# A nanobody against an Lrp/AsnC family regulator

The starting design was a 113-residue nanobody with no reliably predicted position on its target, an Lrp/AsnC family transcriptional regulator from Rhodobacterales. All structures and binding effects described here were computed, and none was measured.

Target sequence, possibly a single domain: MSTCVFIQLRCKPGTTYEVANEIVLRELHSELYSTSGNYDLLLKLYVDEDNDVGKFVNDNLLDIPNIERSLTTLTFKAF

Starting nanobody: QVQLQESGGGLVQPGGSLRLSCAASGTSSLSGGTGWYRQAPGKERELVASIYSTGYTRYAESVEGRFTISRDNVKNTLYLQMNSLKPEDTAMYYCRDYRSSSWGQGTQVTVSS

This is the structural model for those sequences.
């Protein structure tokens, strides 16, 4: 069973599409959108229930260049 | 979960060639993105090459034109062909599956004059 996680990413100016392309190529996302506001990308993904969400996010996002900040939102129940 | 095992490292003279292999086991194929990384003594681990499910590849500037990443989906094996090796290519080489965040144990490549 998998947990749905949302991640907002702030990218270095001018690099948002480069970051998005790498996420798509690695097939990390369920959904990926560019957004207005304080963050540049909104990423929806599923983490296997047996995995540490924090470790998964760090391991899969940390070596993608040009990410300045991330905000991870866990979910508990879908209606 | 993917389990990864590297092989093919060794000692080689400058200008020589090696072919590294990374066998995946214990789960389904290397269906997402995969790549080779390397770590020299006293340095941070760095990306060498990636190959994605689409067949698209990317290379570090320092190895472009000399190294070729490929994948055999029947054998569930990732390869790195390394030509025109230089002393600065000396490092422990690791394969990685991006989706599972799995790493191999590493294989040593030493290029010495």
């Amino acid at each position: 069973m998998s947990t749905c996680v949302f991640i907002q990413l702030r990218c270095k100016p001018g690099t948002t599409y480069e970051v998005a392309n790498e996420i798509v190529l690695r097939e990390l996302h369920s959904e990926l959108y560019s957004t207005s506001g304080n963050y540049d990308l909104l990423l929806k993904l599923y983490v296997d229930e047996d995995n540490d969400v924090g470790k998964f996010v760090n391991d899969n996002l940390l070596d993608i260049p040009n990410i300045e900040r991330s905000l991870t939102t866990l979910t508990f129940k879908a209606f | 979960q993917v389990q990864l095992q590297e092989s093919g490292g060794g000692l080689v003279q400058p200008g020589g060639s090696l072919r590294l292999s990374c066998a995946a086991s214990g789960t389904s194929s290397l269906s997402g993105g995969t790549g080779w990384y390397r770590q020299a003594p006293g340095k941070e681990r760095e990306l060498v090459a990636s190959i994605y499910s689409t067949g698209y590849t990317r290379y570090a500037e320092s190895v472009e034109g000399r190294f070729t990443i490929s994948r055999d989906n029947v054998k569930n094996t990732l390869y790195l062909q390394m030509n025109s090796l230089k002393p600065e290519d000396t490092a422990m080489y690791y394969c990685r599956d991006y989706r599972s965040s799995s790493w191999g144990q590493g294989t040593q490549v030493t290029v010495s004059s």

Residues are numbered sequentially along each chain, not by an antibody scheme. Every substitution was made in the nanobody, on the best design so far.

## CDR2 and CDR3

The first candidate combined Y56V in CDR2 with S100K in CDR3, where the original residues had no assignable contacts. Predicted binding improved, and both substitutions were kept. The nanobody now had a defined position, with the backbone of its K100 hydrogen-bonded to target N60, while V56 made no lasting contact. A backbone bond does not require lysine, so the contacts left the gain largely unexplained.

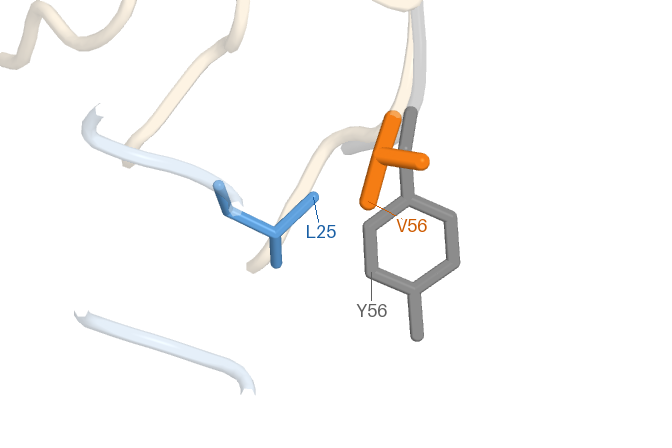
Y56V is shown near target L25, with the old side chain gray, the new one orange and the target's residues blue. Throughout, dashed lines are the polar contacts of just the one model drawn; some don't hold up in repeat predictions, and the text doesn't count them.

Y52K and R99H came next. Binder Y52 had hydrogen-bonded to target E22 and rested against E22, L25 and R26 on a target helix, while binder R99 had bonded to the backbone of target E27. The pair destabilized the modelled complex and was dropped. No dependable binding geometry remained. Lysine may have been a poor replacement for a broad aromatic ring, or histidine may have lacked arginine's reach.

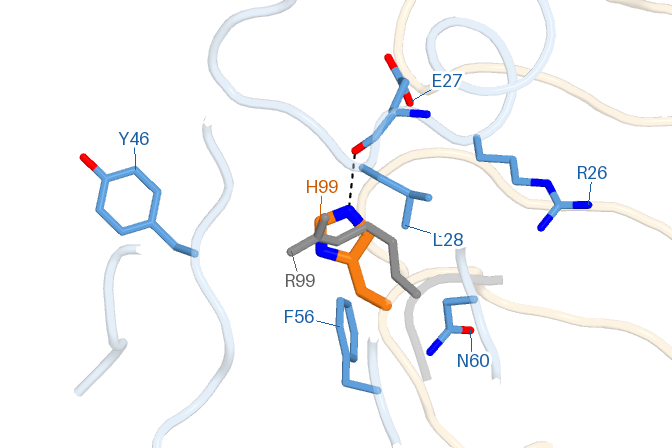
R99H is shown with target R26, E27, L28, Y46, F56 and N60.

## The three loops around target L25, R26 and E27

G33F put a ring where a CDR1 glycine had grazed target L25 and R26, and R99N shortened the side chain that reached the target's E27 backbone. This candidate behaved as a compromised binder in the prediction and was set aside. It could not be placed with confidence, and the loss could have come from either substitution.

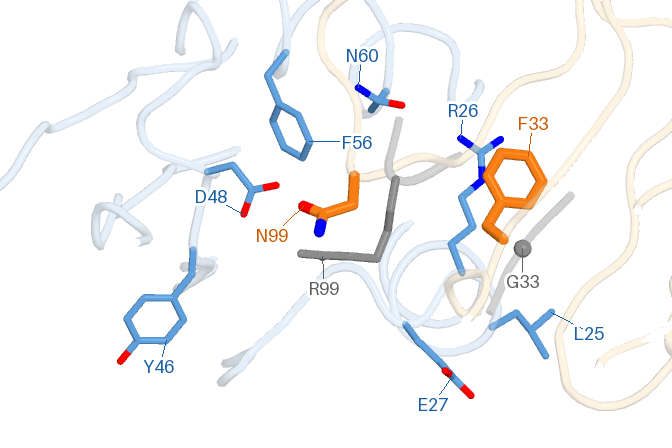
R99N and G33F are shown with target residues including L25, R26, E27 and F56.

S53D and R99D replaced residues that had both hydrogen-bonded to target E27. Under these substitutions, predicted affinity moved sharply downward, and neither was retained. The nanobody lost its defined position, plausibly because the new carboxylates were repelled by the target glutamate.

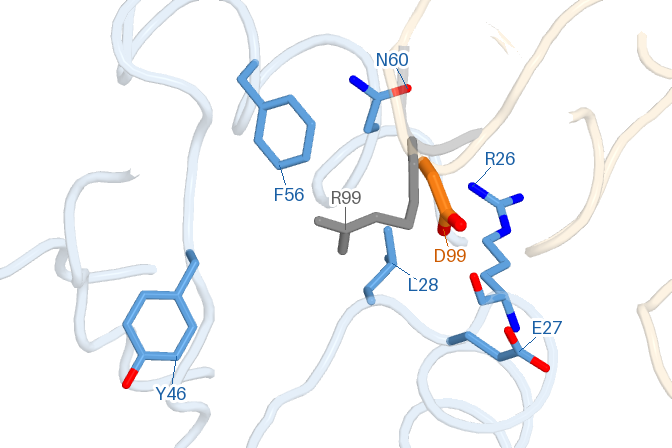
R99D, laid onto the earlier design's pose, is shown with target residues including R26, E27 and L28.

Another candidate paired T34G, at a position without steady target contact, with K100R, whose lysine had bonded through its backbone to target N60. Relative to the best design so far, computed affinity was greatly lowered, and the pair was discarded. No clear placement emerged. The earlier contacts did not explain so large a loss, although glycine might have loosened the base of CDR1.

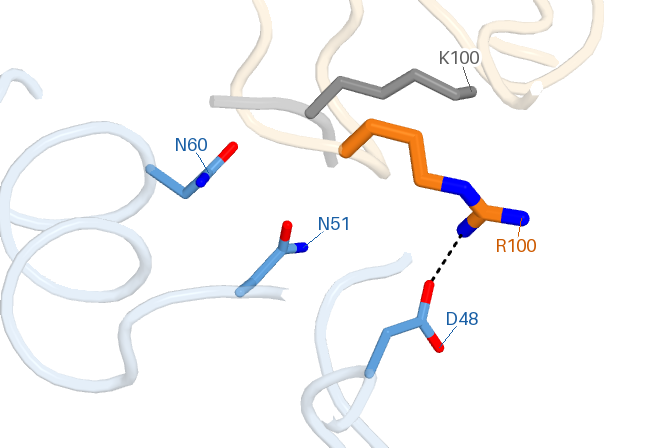
K100R is shown with target D48, N51 and N60.

G33Y and R99E altered the glycine beside target L25 and R26 and the arginine bonded to the target's E27 backbone. Predicted binding worsened greatly, and both were rejected. The complex had no settled arrangement. Reversing a charge near E27 was a plausible cause, though the tyrosine could also have contributed.

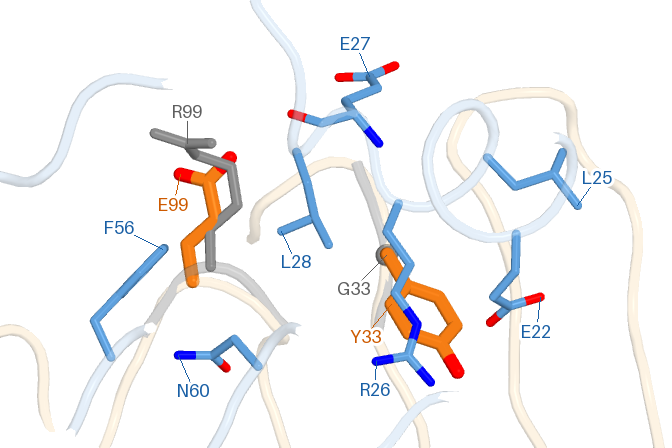
R99E and G33Y, overlaid on the earlier design's pose, are shown with target residues including L25, R26 and E27.

G33L added a branched hydrocarbon beside target L25 and R26, while Y98F removed the hydroxyl from a CDR3 ring lying against R26. The outcome was a less stable predicted complex, and the candidate was not kept. With its position uncertain, no new contacts could account for the loss.

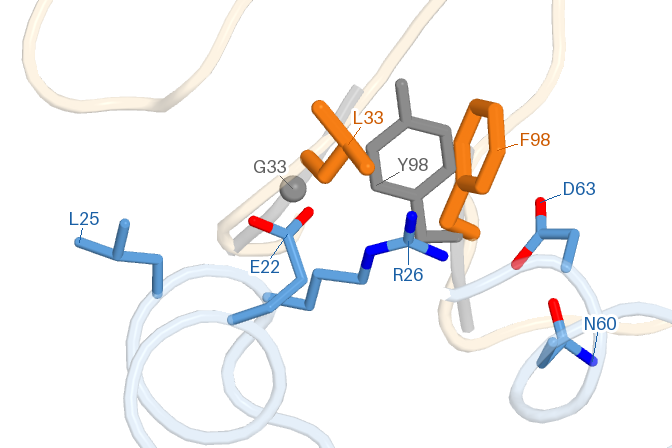
Y98F and G33L are shown with target E22, L25, R26, N60 and D63.

## The charged patch of target E22, R26 and E27

Y98F was then paired with R58K. The tyrosine had lain against target R26, and the CDR2 arginine had formed a salt bridge with target E22. This candidate behaved as an improved binder in the model, and both substitutions were carried forward. F98 still leaned on R26, while K58 kept the salt bridge and added a hydrogen bond to target N21. Neither could be credited alone, but the hydroxyl appeared dispensable, which pointed to G33L as the likelier liability in the preceding candidate.

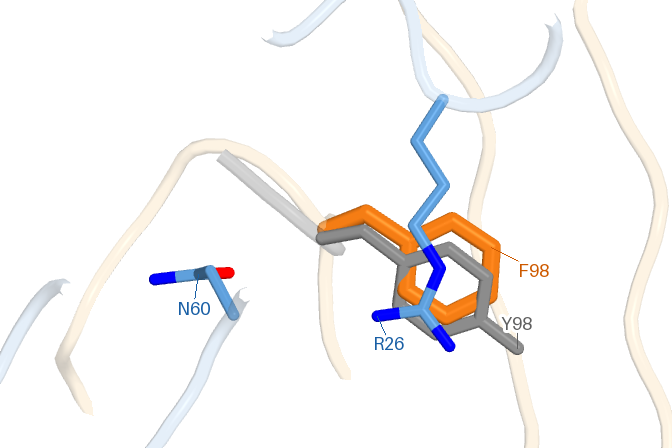
Y98F is shown with target R26 and N60.

S53R alone replaced the serine that had hydrogen-bonded to target E27. Under this substitution, predicted affinity moved upward, and R53 was retained. The arginine lay along E27 and formed a salt bridge with it. Charge complementarity was the likely reason, consistent with the poor showing of the candidate carrying aspartate here.

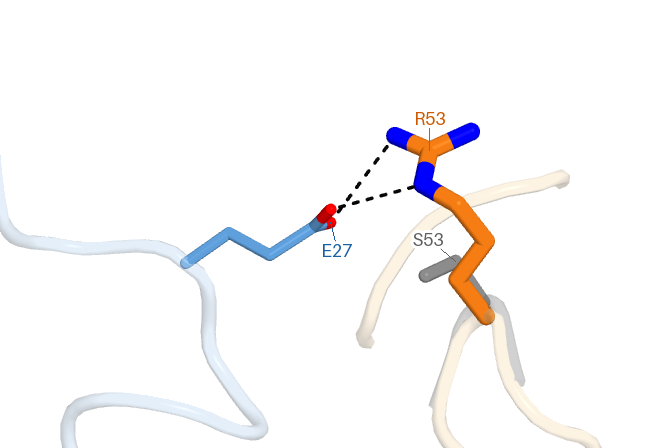
S53R is shown with target E27.

G33D changed a glycine that now brushed target E27, and F98L removed the ring resting on target R26. Against the best design so far, expected affinity was much lower, and the pair was dropped. No reliable geometry was found. An acid near E27 and the loss of a flat surface against R26 were both possible causes.

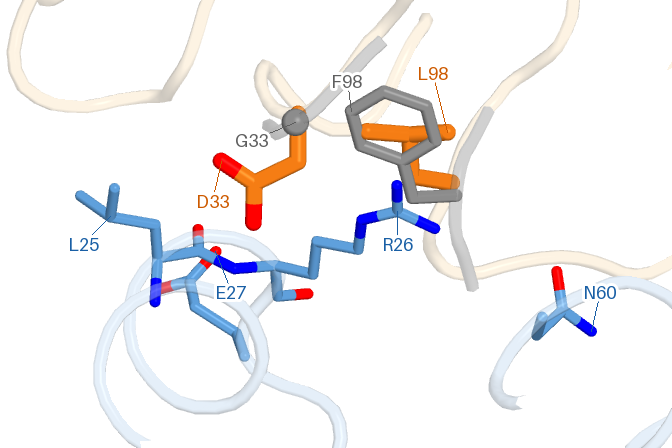
F98L and G33D, laid onto the earlier design's pose, are shown with target L25, R26, E27 and N60.

## CDR3 between target R26 and N60

F98I also replaced the ring against target R26, while K100E reversed the charge of a lysine then in light contact with target N60. Modelled binding worsened, and neither was kept. The nanobody shifted: I98 packed against target F56 and bonded through its backbone to target N51, and E100 grazed target D48 and N51. Binder V56 met target L25, and binder R96 was no longer close to the like-charged target R26. These gains apparently did not make up for leaving the earlier arrangement.

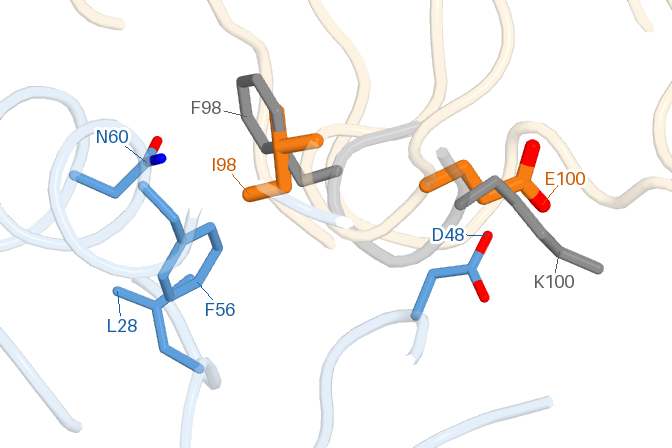
F98I and K100E are shown with target L28, D48, F56 and N60, with the old binder laid onto the new pose.

G32Y, at a glycine that skimmed target E27, accompanied the reversions R53S and F98Y, at residues that had respectively salt-bridged E27 and rested on target R26. Together they strongly destabilized the predicted complex and were rejected. Y32 still only skimmed E27, S53 hydrogen-bonded to it, and Y98 stayed against R26. Binder Y37 gained a hydrogen bond to R26 and binder K58 packed against target L25, but binder R96 lost its bond to target N60. Giving up the R53 salt bridge probably explained part of the loss.

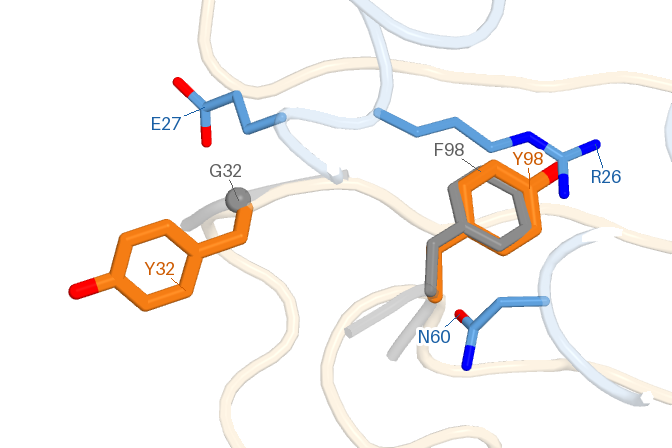
F98Y and G32Y are shown with target R26, E27 and N60.

R96G removed an arginine that had hydrogen-bonded to target N60 and the backbone of target D59, but had also sat near the positive charge of target R26. The candidate behaved as a weaker binder in the prediction and was set aside. G96 made no persistent contact, and binder Y37 lost a hydrogen bond to target D63. In this background, the lost bonds seemed to outweigh any relief from repulsion.

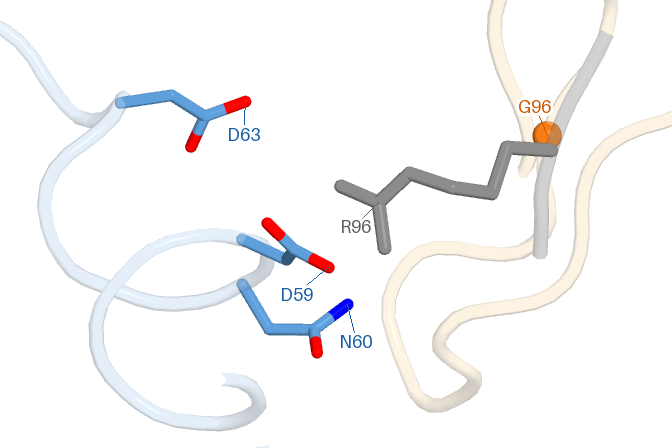
R96G is shown with target D59, N60 and D63.

## CDR1 and the target loop at E27

G33Q alone replaced the glycine that lightly touched target E27. Computed affinity moved steeply downward, and the glycine was kept. The nanobody could no longer be placed reliably, suggesting that a long amide side chain fitted poorly here in this background.

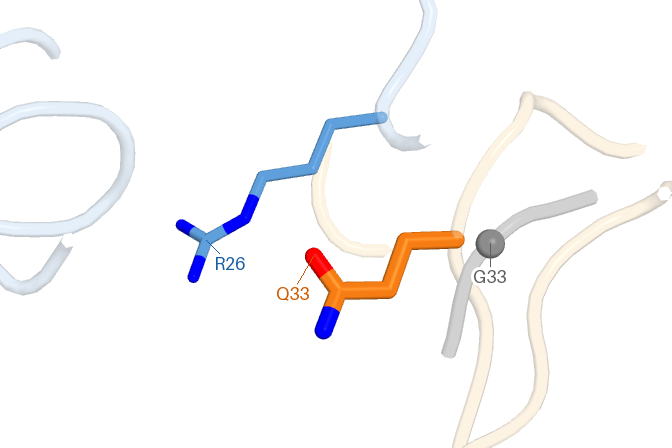
G33Q is shown with target R26.

G33E changed the same glycine, together with Y52N and R53K. The tyrosine had hydrogen-bonded to target E22 and packed against E22 and L25, and the arginine had paired with target E27. Relative to the best design so far, predicted affinity was far lower, and all three were discarded. No defined complex resulted. Lysine preserved the positive charge, so the lost ring and the acid near E27 were likelier causes, though neither was isolated.

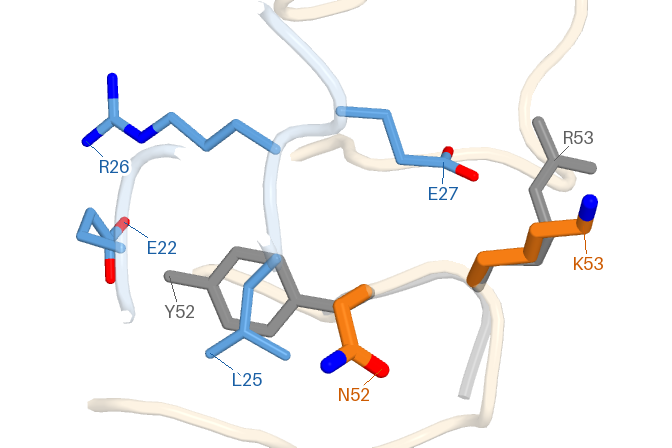
Y52N and R53K, overlaid on the earlier design's pose, are shown with target E22, L25, R26 and E27.

G33N, T34L and R96G together replaced the glycine beside target E27, a threonine without lasting contact, and the arginine bonded to target D59 and N60. Predicted binding improved, and all three were kept. N33 lay against target R26 and hydrogen-bonded to its backbone and to E27. Neither L34 nor G96 made steady contact, but binder R99 now bonded to the backbone of target Y46, packed against target F56 and reached N60 through its own backbone. Binder Y37 lost its bond to target D63, and binder R53 lost its packing on E27 while keeping the salt bridge.

Asparagine's short, neutral amide may have suited this site as the larger or acidic side chains had not, and removing R96 may have let CDR3 settle differently. No substitution could take sole credit, and R96G had been unfavorable on its own.

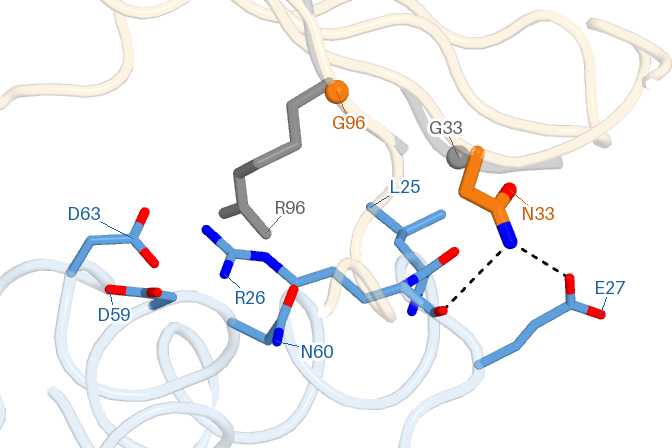
G33N and R96G are shown with target L25, R26, E27, D59, N60 and D63.

## The interface as a whole

That candidate was the best overall, with a confidently modelled interface and far better predicted binding than the start. It carried G33N, T34L, S53R, Y56V, R58K, R96G, Y98F and S100K.

Final nanobody: QVQLQESGGGLVQPGGSLRLSCAASGTSSLSGNLGWYRQAPGKERELVASIYRTGVTKYAESVEGRFTISRDNVKNTLYLQMNSLKPEDTAMYYCGDFRKSSWGQGTQVTVSS

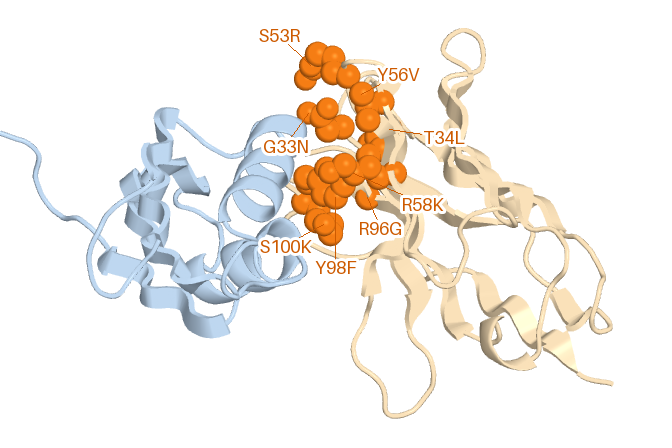
The whole final complex is shown with the target pale blue, the binder pale orange and the side chains that differ from the start as orange spheres.

The predictions favored a binder that met the target's acids with positive charges, K58 at E22 and R53 at E27, the latter supported by a single substitution. They also favored aromatic rings against the target helix, with binder Y52 across E22, L25 and R26 and binder F98 on R26. At binder position 33, asparagine was the only favored replacement, and only in the company of L34 and G96.

On the neighboring target helix, the favored design used long basic residues. Binder R99 engaged target F56, N60 and the nearby Y46 backbone, and binder K100 engaged target D59 and N60, partly through backbone bonds. The nanobody's framework W103 added packing and a hydrogen bond at D59.

The predictions disfavored candidates with acids at binder positions 33, 53, 99 or 100, large side chains at 33, glycine at 34, nonaromatic residues at 52 or 98, or any tested replacement of R99. Most of these substitutions came in combinations, so they are cautions rather than separate rules.